The starting design is a 113-residue nanobody with no settled position on its target, a pyridoxamine 5'-phosphate oxidase family protein. All structures and outcomes here are computed, and none has been confirmed by experiment.

Target sequence: MKPREMSRDECEELLAKSRFGRIGLSTGDRPYVLPMSYVYAGGVILLHSGLAGKKLDMARENPFVSFEVDSVEGGRWRSVIASGRVRLSSDAGAKERLFDLFTRGEMGGHAGKAFRREDMVKMPMVIWEIEIEELAGREGVW

Starting nanobody: QVQLQESGGGLVQAGGSLRLSCAASGNVFRGDFNGWYRQAPGKEREFVAAILDDGGASYADSVKGRFTISRDNAKNTVYLQMNSLKPEDTAVYYCASILQNYWGQGTQVTVSS

The two are predicted to dock like this:
């Protein structure tokens, strides 16, 4: 069975439903792929990382990235690839946006208040914003 | 879906050390901030430390240099090594999967003079 090309709406639906994918980075024509958690909203893929490491160094040198998300259920699979440019920020606003997207009214806690916005601002991390320039998806059956 | 289980609390003299453990079952800690909060009697819960998926760590100012957070991904376990303990560190310590808002039931740490 030949794979079907997914519509943009279908691609965005898969991005919105998942929280986990793989980012593709490169420097000097050497590719590097690793798993990363993310949130999709407003045409933007948001990720986070610590302040140092290979992936961060590569993204600073080359902002062109790809991001892949897939789902496999029974004999059916879907795969979406978003390609674009990444912007890296440690600004309080970027961290607060990530917090707000994860907590979209679904917060609850066993011992009272959940993680607060001011605690997010203090965390030593980098927010990755992928602005999508190209979005394509395929769907098939095994 | 995530269940968190703390252990390692107890009574210790000032200047002593304890190591707290937080074992997770269900979904792994990927992409979330695993961390520790504490609550002393009559006080609001406060942030202690968090660790990101890639090993980056954040600490409250009051514990910097004394506490170290770490993770063993093979065991899905997060640790808080607490050194140079002070009476003001006395609290119930909660493990959390912060962005997913899952919390453990807490473990008591008591530091005596």
């Amino acid at each position: 069975m030949k794979p079907r090309e997914m519509s943009r709406d279908e691609c965005e639906e898969l991005l919105a439903k998942s929280r986990f994918g793989r980012i593709g980075l490169s420097t000097g024509d050497r590719p590097y792929v690793l798993p990363m958690s993310y949130v999709y909203a407003g045409g933007v893929i948001l990720l986070h990382s610590g302040l140092a490491g290979k992936k961060l160094d590569m993204a600073r040198e080359n902002p062109f990235v790809s991001f892949e998300v897939d789902s496999v259920e029974g004999g059916r699979w879907r795969s979406v690839i978003a390609s674009g440019r990444v912007r890296l920020s440690s600004d309080a606003g970027a961290k607060e946006r990530l917090f707000d997207l994860f907590t979209r009214g679904e917060m609850g806690g066993h011992a009272g208040k959940a993680f607060r916005r001011e605690d997010m601002v203090k965390m030593p991390m980098v927010i990755w914003e992928i602005e999508i320039e190209e979005l394509a998806g395929r769907e098939g059956v095994w | 879906q995530v269940q968190l289980q703390e252990s390692g609390g107890g009574l210790v003299q000032a200047g002593g050390s304890l190591r707290l453990s937080c074992a997770a079952s269900g979904n792994v800690f990927r992409g979330d901030f695993n961390g520790w909060y504490r609550q002393a009697p009559g006080k609001e819960r406060e942030f202690v430390a968090a660790i990101l998926d890639d090993g980056g760590a954040s600490y409250a100012d009051s514990v910097k240099g004394r506490f170290t957070i770490s993770r063993d991904n093979a065991k899905n376990t997060v640790y808080l090594q607490m050194n140079s303990l002070k009476p003001e560190d006395t609290a119930v310590y909660y493990c959390a999967s912060i962005l997913q808002n899952y919390w453990g039931q807490g473990t008591q740490v008591t530091v005596s003079s």

Residues are numbered sequentially along each chain, not by an antibody scheme. Every replacement is in the nanobody, whose three binding loops are CDR1, CDR2 and CDR3.

## Variant 1: Asp54Ala

Asp54Ala, in CDR2, weakens predicted binding to the target. It trades a negatively charged side chain for a methyl group. Neither version can be placed reliably, so contacts cannot explain the loss, and the starting design stays.

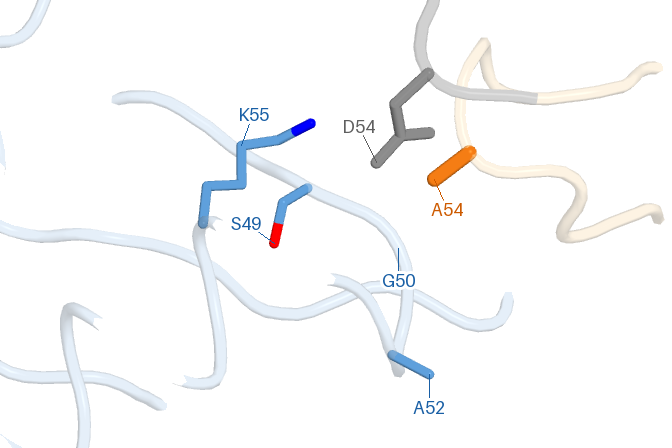
Asp54Ala, with the old side chain in gray, the new one in orange, and target Ser49, Gly50, Ala52 and Lys55 in blue. Only one of the repeated predictions is pictured each time, with dashes for its possible hydrogen bonds; only those that persist from model to model count as bonds in the text.

## Variant 2: Gly56Ser, Ser58Gly, Asn101Gly

What Gly56Ser and Ser58Gly in CDR2 and Asn101Gly in CDR3 do to modelled binding is strengthen it. The nanobody now takes a definite position. Ser56 brushes target Gly50, Leu51 and Pro124, Gly58 lies beside target residues 122 to 124, and Gly101 grazes target His110 and Ala111.

The new glycines may make room for a closer approach, though no single replacement can take the credit. All three carry forward.

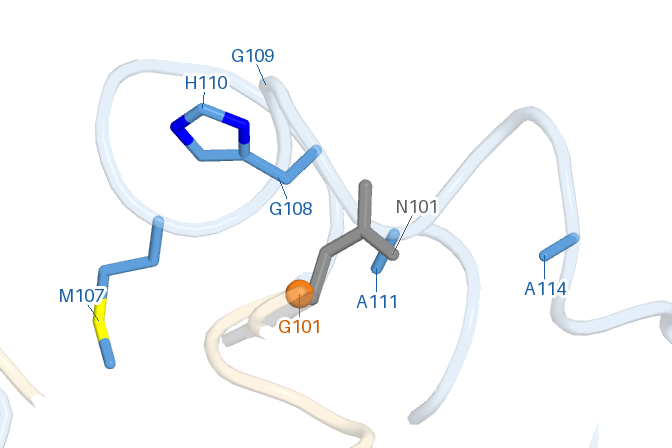
Asn101Gly beside target Gly109, His110 and Ala111.

## Variant 3: Phe33Asn, Ile51Pro, Asp54Tyr, Gly101Val

The predicted effect of Phe33Asn, Ile51Pro, Asp54Tyr and Gly101Val, spread over all three loops, is strongly unfavorable. In the best design so far, Phe33 rests against target His48 and Met125, and Asp54 hydrogen-bonds to the backbone of target Gly50.

The variant has no reliable placement and is dropped. Losing either contact could matter, as could a proline restricting the CDR2 backbone.

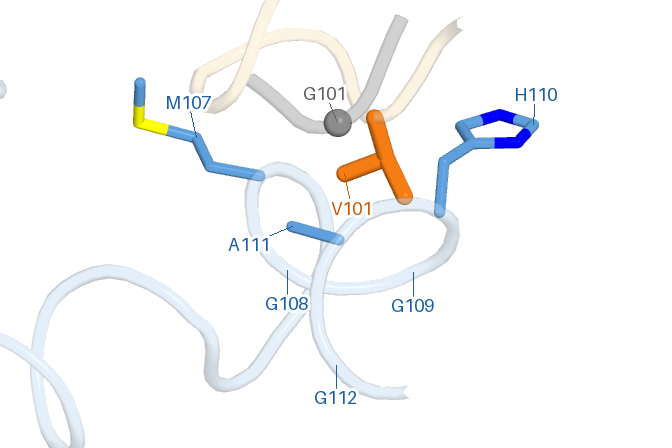
Gly101Val near target Gly109, His110 and Ala111, with the variant laid onto the earlier design's pose.

## Variant 4: Gly31Tyr, Gly58Gln, Ile98Leu

With Gly31Tyr in CDR1, Gly58Gln in CDR2 and Ile98Leu in CDR3, expected affinity falls. Beforehand, the Gly31 backbone hydrogen-bonds to target His48, and Ile98 leans on target Phe115. Afterward, the nanobody's position is uncertain.

Two glycines at the interface gain sizeable side chains, so crowding is plausible. None of the three replacements is kept.

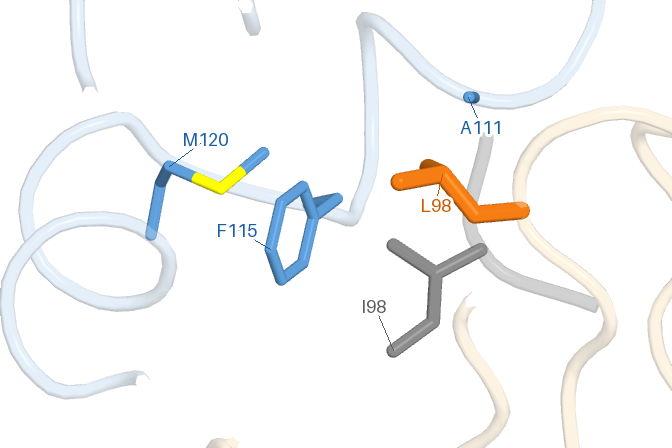
Ile98Leu near target Ala111, Phe115 and Met120, with the variant laid onto the earlier design's pose.

## Variant 5: Asp54Asn

Asp54Asn weakens computed binding and is set aside. Aspartate's hydrogen bond to the backbone of target Gly50 gives way to a complex with no dependable arrangement. Asparagine is nearly the same size but neutral, which suggests that the carboxylate, a stronger hydrogen-bond acceptor, suits this target loop.

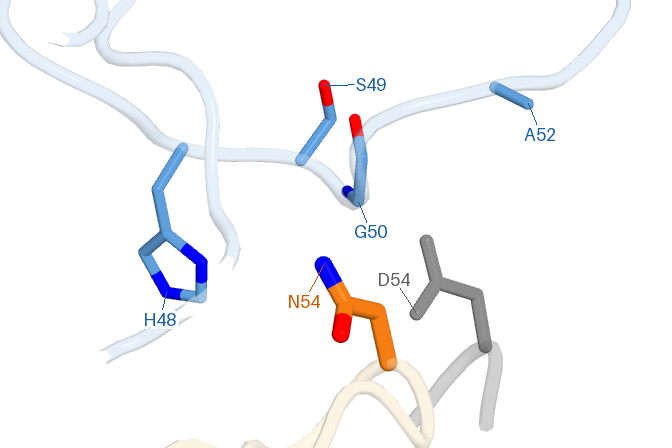
Asp54Asn beside target His48, Ser49, Gly50 and Ala52.

## Variant 6: Gly31Arg, Ser56Arg, Ala57Ser, Leu99Phe

What Gly31Arg, Ser56Arg, Ala57Ser and Leu99Phe do to predicted binding is weaken it sharply. In the best design so far, Leu99 in CDR3 sits against target Phe102, while the small residues at 31, 56 and 57 all lie close to the target.

Two long, charged arginines and an aromatic ring may be more than these sites can accommodate. The variant finds no clear position and is discarded.

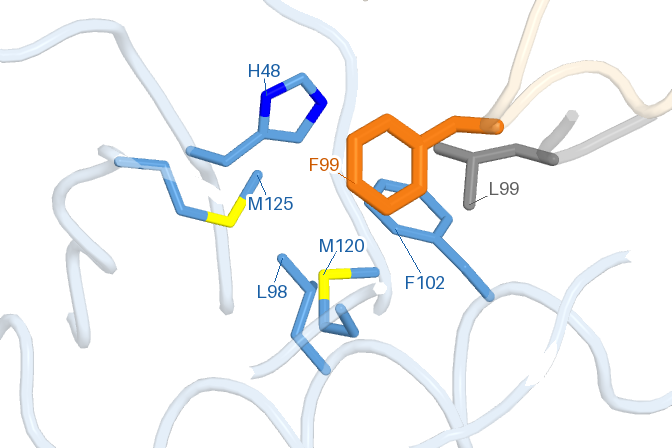
Leu99Phe among target His48, Leu98, Phe102, Met120 and Met125.

## Variant 7: Asp54Asn, Tyr59Asp, Leu99Tyr

The modelled effect of Asp54Asn, Tyr59Asp and Leu99Tyr on binding is unfavorable. They alter the residues that meet target Gly50, Lys122 (only lightly) and Phe102, respectively, and the placement becomes unreliable.

Asp54Asn already does harm alone, so this says little about the other two. The best design so far is unchanged.

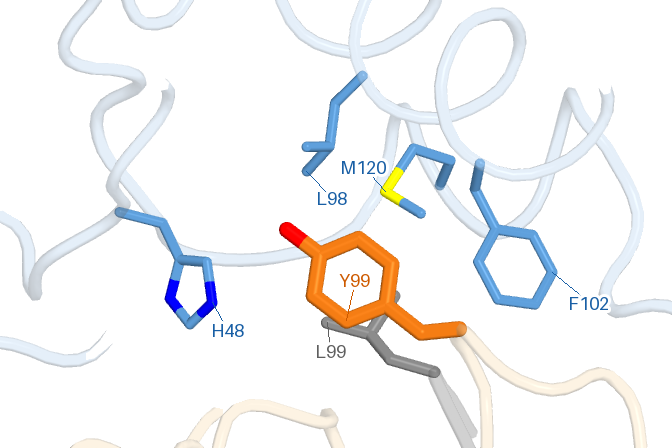
Leu99Tyr among target His48, Leu98, Phe102 and Met120.

## Variant 8: Arg30Ile

Arg30Ile, in CDR1, improves predicted affinity for the target. Arginine's contribution is a hydrogen bond from its backbone to target Ser37. Isoleucine keeps that bond and also nestles against target Phe20 and Pro35.

A compact hydrocarbon side chain probably suits this nonpolar patch better than a long, charged one. Ile30 carries forward.

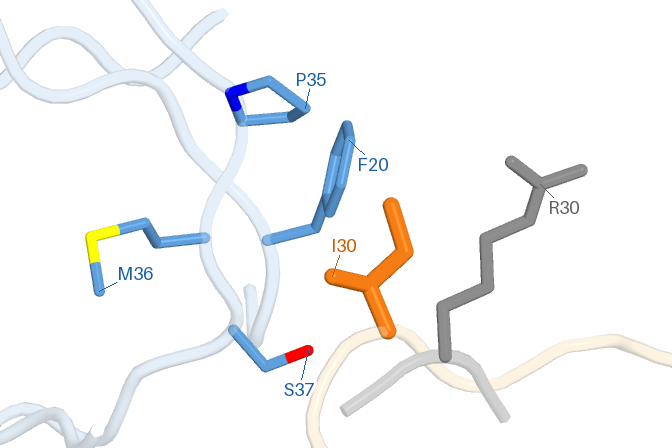
Arg30Ile beside target Phe20, Pro35, Met36 and Ser37.

## Variant 9: Phe33Leu

Phe33Leu, also in CDR1, greatly strengthens modelled binding. By this stage, Phe33 contacts target Phe99, Met123, Pro124 and Met125. Leucine retains only Phe99 and Pro124, but elsewhere nanobody Leu52 now reaches target Met125, and nanobody Leu99 reaches target His48.

A smaller side chain that is still hydrophobic seems to let its neighbors settle against the target. This becomes the best design so far.

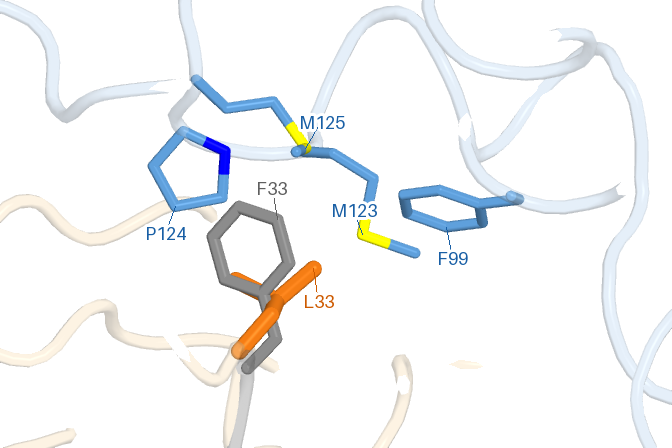
Phe33Leu with target Phe99, Met123, Pro124 and Met125.

## Variant 10: Gly31Asn, Leu52Glu, Ile98Leu, Gln100Arg

What Gly31Asn, Leu52Glu, Ile98Leu and Gln100Arg do to computed binding is strengthen it. Asn31 keeps glycine's backbone hydrogen bond to target His48, lies against target Met36 and adds hydrogen bonds to target Ser37. In CDR2, Glu52 preserves leucine's contact with target Met125, reaches target Ser49 and Gly50, and hydrogen-bonds to target His48. Nanobody Leu98 meets target Phe99 and Phe115 as isoleucine does, and position 100 has no lasting contact either way.

Elsewhere, nanobody Leu33, Asp54 and Leu99 gain packing, while Phe29 leaves target Phe102 and Ile30 loses its bond to target Ser37. The new polar contacts plausibly outweigh these losses, although no replacement is tested alone. All four are kept.

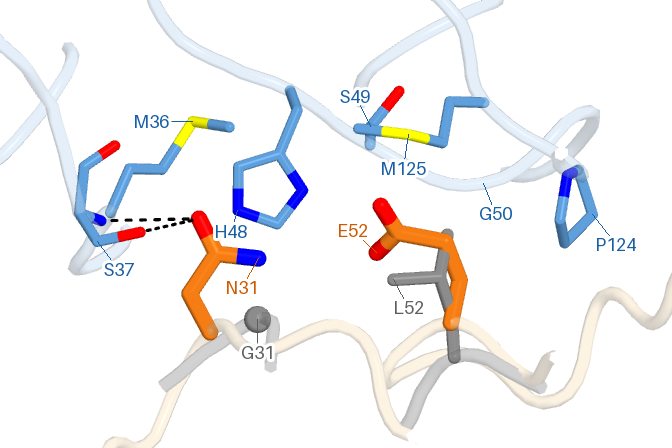
Leu52Glu and Gly31Asn with target Met36, Ser37, His48, Ser49, Gly50 and Met125.

## Variant 11: Phe29Thr, Ile51Leu, Ser56Thr, Leu98Gly

The predicted effect of Phe29Thr, Ile51Leu, Ser56Thr and Leu98Gly is severely unfavorable. Glycine cannot reproduce leucine's packing against target Phe99 and Phe115, and Thr56 lacks serine's hydrogen bond to the backbone of target Leu51. Positions 29 and 51 lose only glancing contacts.

The nanobody shifts, and its Asn31 loses the bonds to target Ser37. The changes at 56 and 98 are plausible causes, but they are not separated here. The variant is dropped.

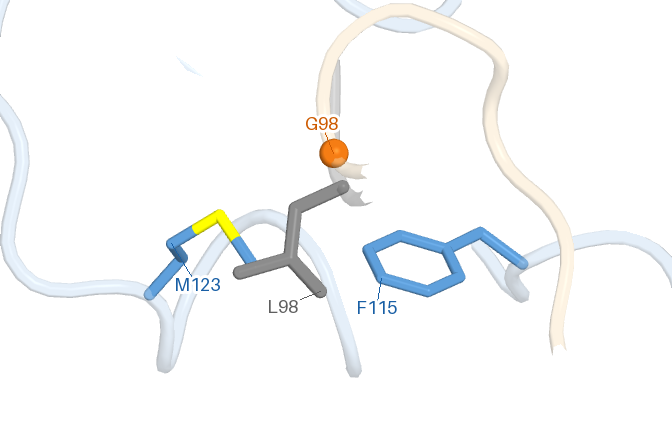
Leu98Gly near target Phe115 and Met123, with the old binder laid onto the new pose.

## Variant 12: Leu33Ile

Leu33Ile leaves expected affinity about as it is. Isoleucine covers the same target Phe99, Pro124 and Met125 and adds Met123, with no evident benefit. The site appears to accept either branching pattern at this size. Leu33 stays.

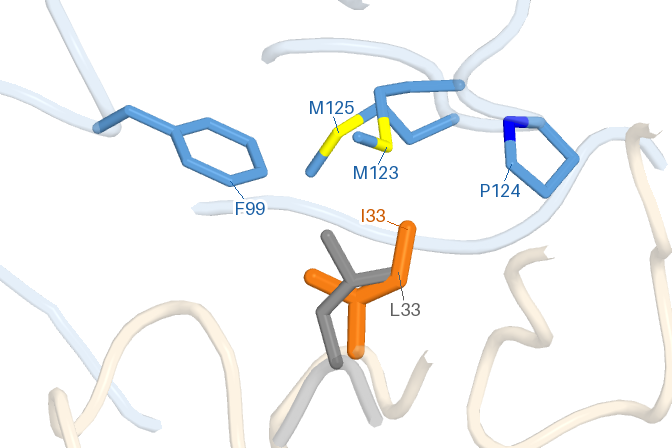
Leu33Ile with target Phe99, Met123, Pro124 and Met125.

## Variant 13: Leu98Ser

Leu98Ser greatly weakens predicted binding. Leucine lies against target Phe99 and Phe115, whereas serine hydrogen-bonds to target His48 and touches Met123. The nanobody slides, gaining framework contacts but breaking the bonds between its Asn31 and target Ser37.

This single replacement suggests that a hydrophobic side chain at 98 helps hold the whole interface in register. The leucine is retained.

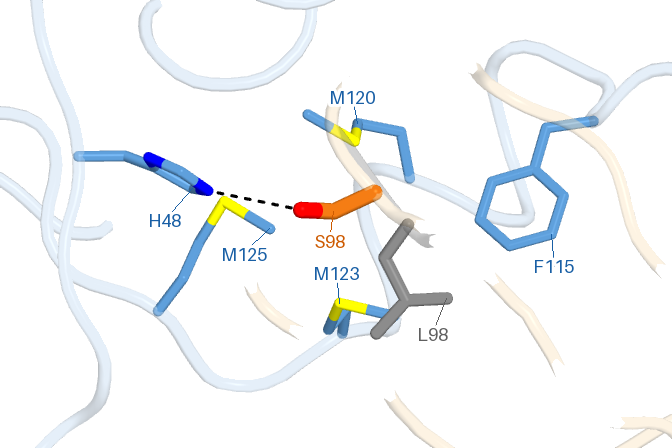
Leu98Ser near target His48, Phe115 and Met123, with the old binder laid onto the new pose.

## Variant 14: Phe29Thr, Ser56Asn, Ala57Ser

What Phe29Thr, Ser56Asn and Ala57Ser do to modelled binding is weaken it substantially. Ser56 fits against target Gly50 and Leu51 and bonds to the latter's backbone, while Asn56 bonds to the backbone of target Ala52 instead. Faint contacts at 29 and 57 disappear.

The nanobody moves, costing Asn31 hydrogen bonds to target Ser37 and His48. The longer side chain at 56 may displace CDR2, but Phe29Thr, shared with variant 11, could also contribute. None is kept.

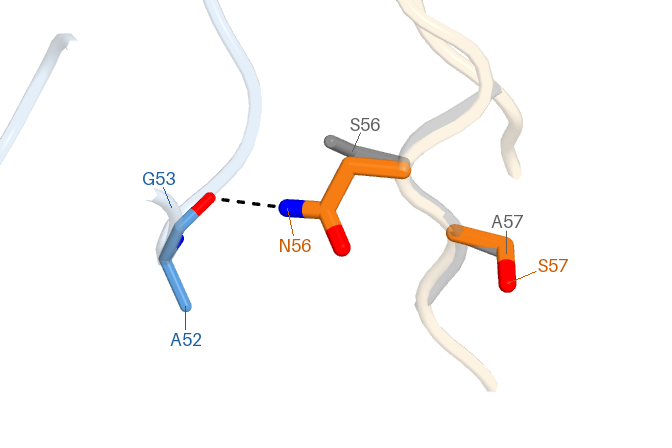
Ser56Asn and Ala57Ser near target Ala52 and Gly53, with the old binder laid onto the new pose.

## Variant 15: Asn31Tyr

The computed effect of Asn31Tyr on binding is strongly unfavorable. Asparagine's hydrogen bonds to target Ser37 and His48 vanish, and tyrosine lies on target Phe20 and Pro35 with the nanobody in a different pose. The ring is probably too large for asparagine's polar niche, so Asn31 stays.

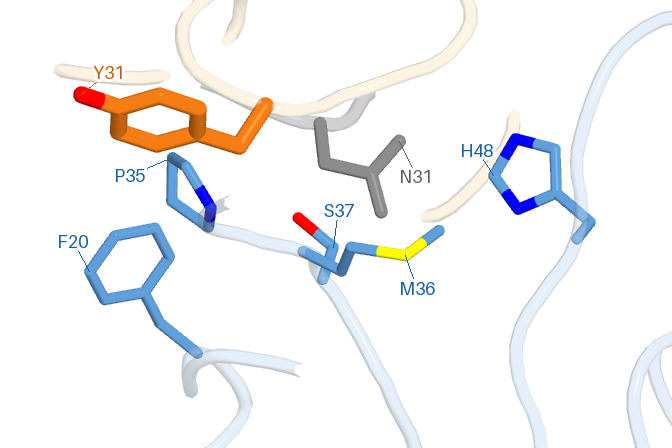
Asn31Tyr with target Phe20, Pro35, Met36, Ser37 and His48.

## Variant 16: Gly101Met

Gly101Met sharply lowers predicted affinity. Glycine only skims target Thr103, Gly109 and His110. Methionine presses against target Leu98, Phe99, Phe102, Phe115 and Met120, and forms a backbone hydrogen bond with Phe115.

Those contacts come with a different pose, and apparently do not make up for the arrangement they replace. Gly101 stays.

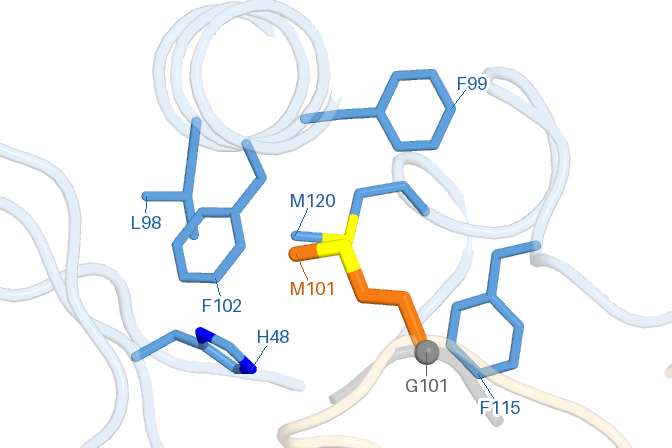
Gly101Met among target Leu98, Phe99, Phe102, Phe115 and Met120, with the old binder laid onto the new pose.

## The final design

The best design overall is variant 10, with a confidently modelled interface and far better predicted binding than the start. It carries Arg30Ile, Gly31Asn, Phe33Leu, Leu52Glu, Gly56Ser, Ser58Gly, Ile98Leu, Gln100Arg and Asn101Gly.

Final nanobody: QVQLQESGGGLVQAGGSLRLSCAASGNVFINDLNGWYRQAPGKEREFVAAIEDDGSAGYADSVKGRFTISRDNAKNTVYLQMNSLKPEDTAVYYCASLLRGYWGQGTQVTVSS

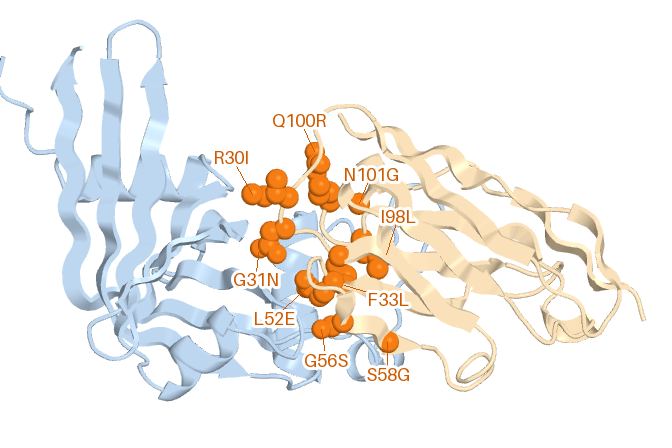
The whole final complex, with the target in pale blue, the nanobody in pale orange and side chains that differ from the start as orange spheres.

## What this target wants

The predictions favor medium-sized aliphatic side chains on the target's nonpolar patches. Nanobody Ile30 covers target Phe20 and Pro35, and leucine or isoleucine at 33 meets target Phe99, Pro124 and Met125. The CDR3 leucines at 98 and 99 together engage target Phe99, Phe102 and Phe115.

Alongside these, they favor closely fitting polar residues: Asn31 at target Ser37 and His48, Glu52 at target His48, Asp54 by target Gly50, and Ser56 at the backbone of target Leu51. The evidence for Glu52 and Ser56 comes only from combined replacements.

The unchanged framework contributes too. Its Glu44 and Asp61 form salt bridges with target Arg116 and Lys122, its Tyr37 and Trp103 meet target Phe115, and its Phe47 rests on target Asp119, Lys122 and Met123.

The predictions argue against tyrosine at 31, phenylalanine at 33, removing the charge at 54, a tiny or polar residue at 98, and bulk at 101. They favor added contacts that preserve the overall fit over those that move the nanobody out of position.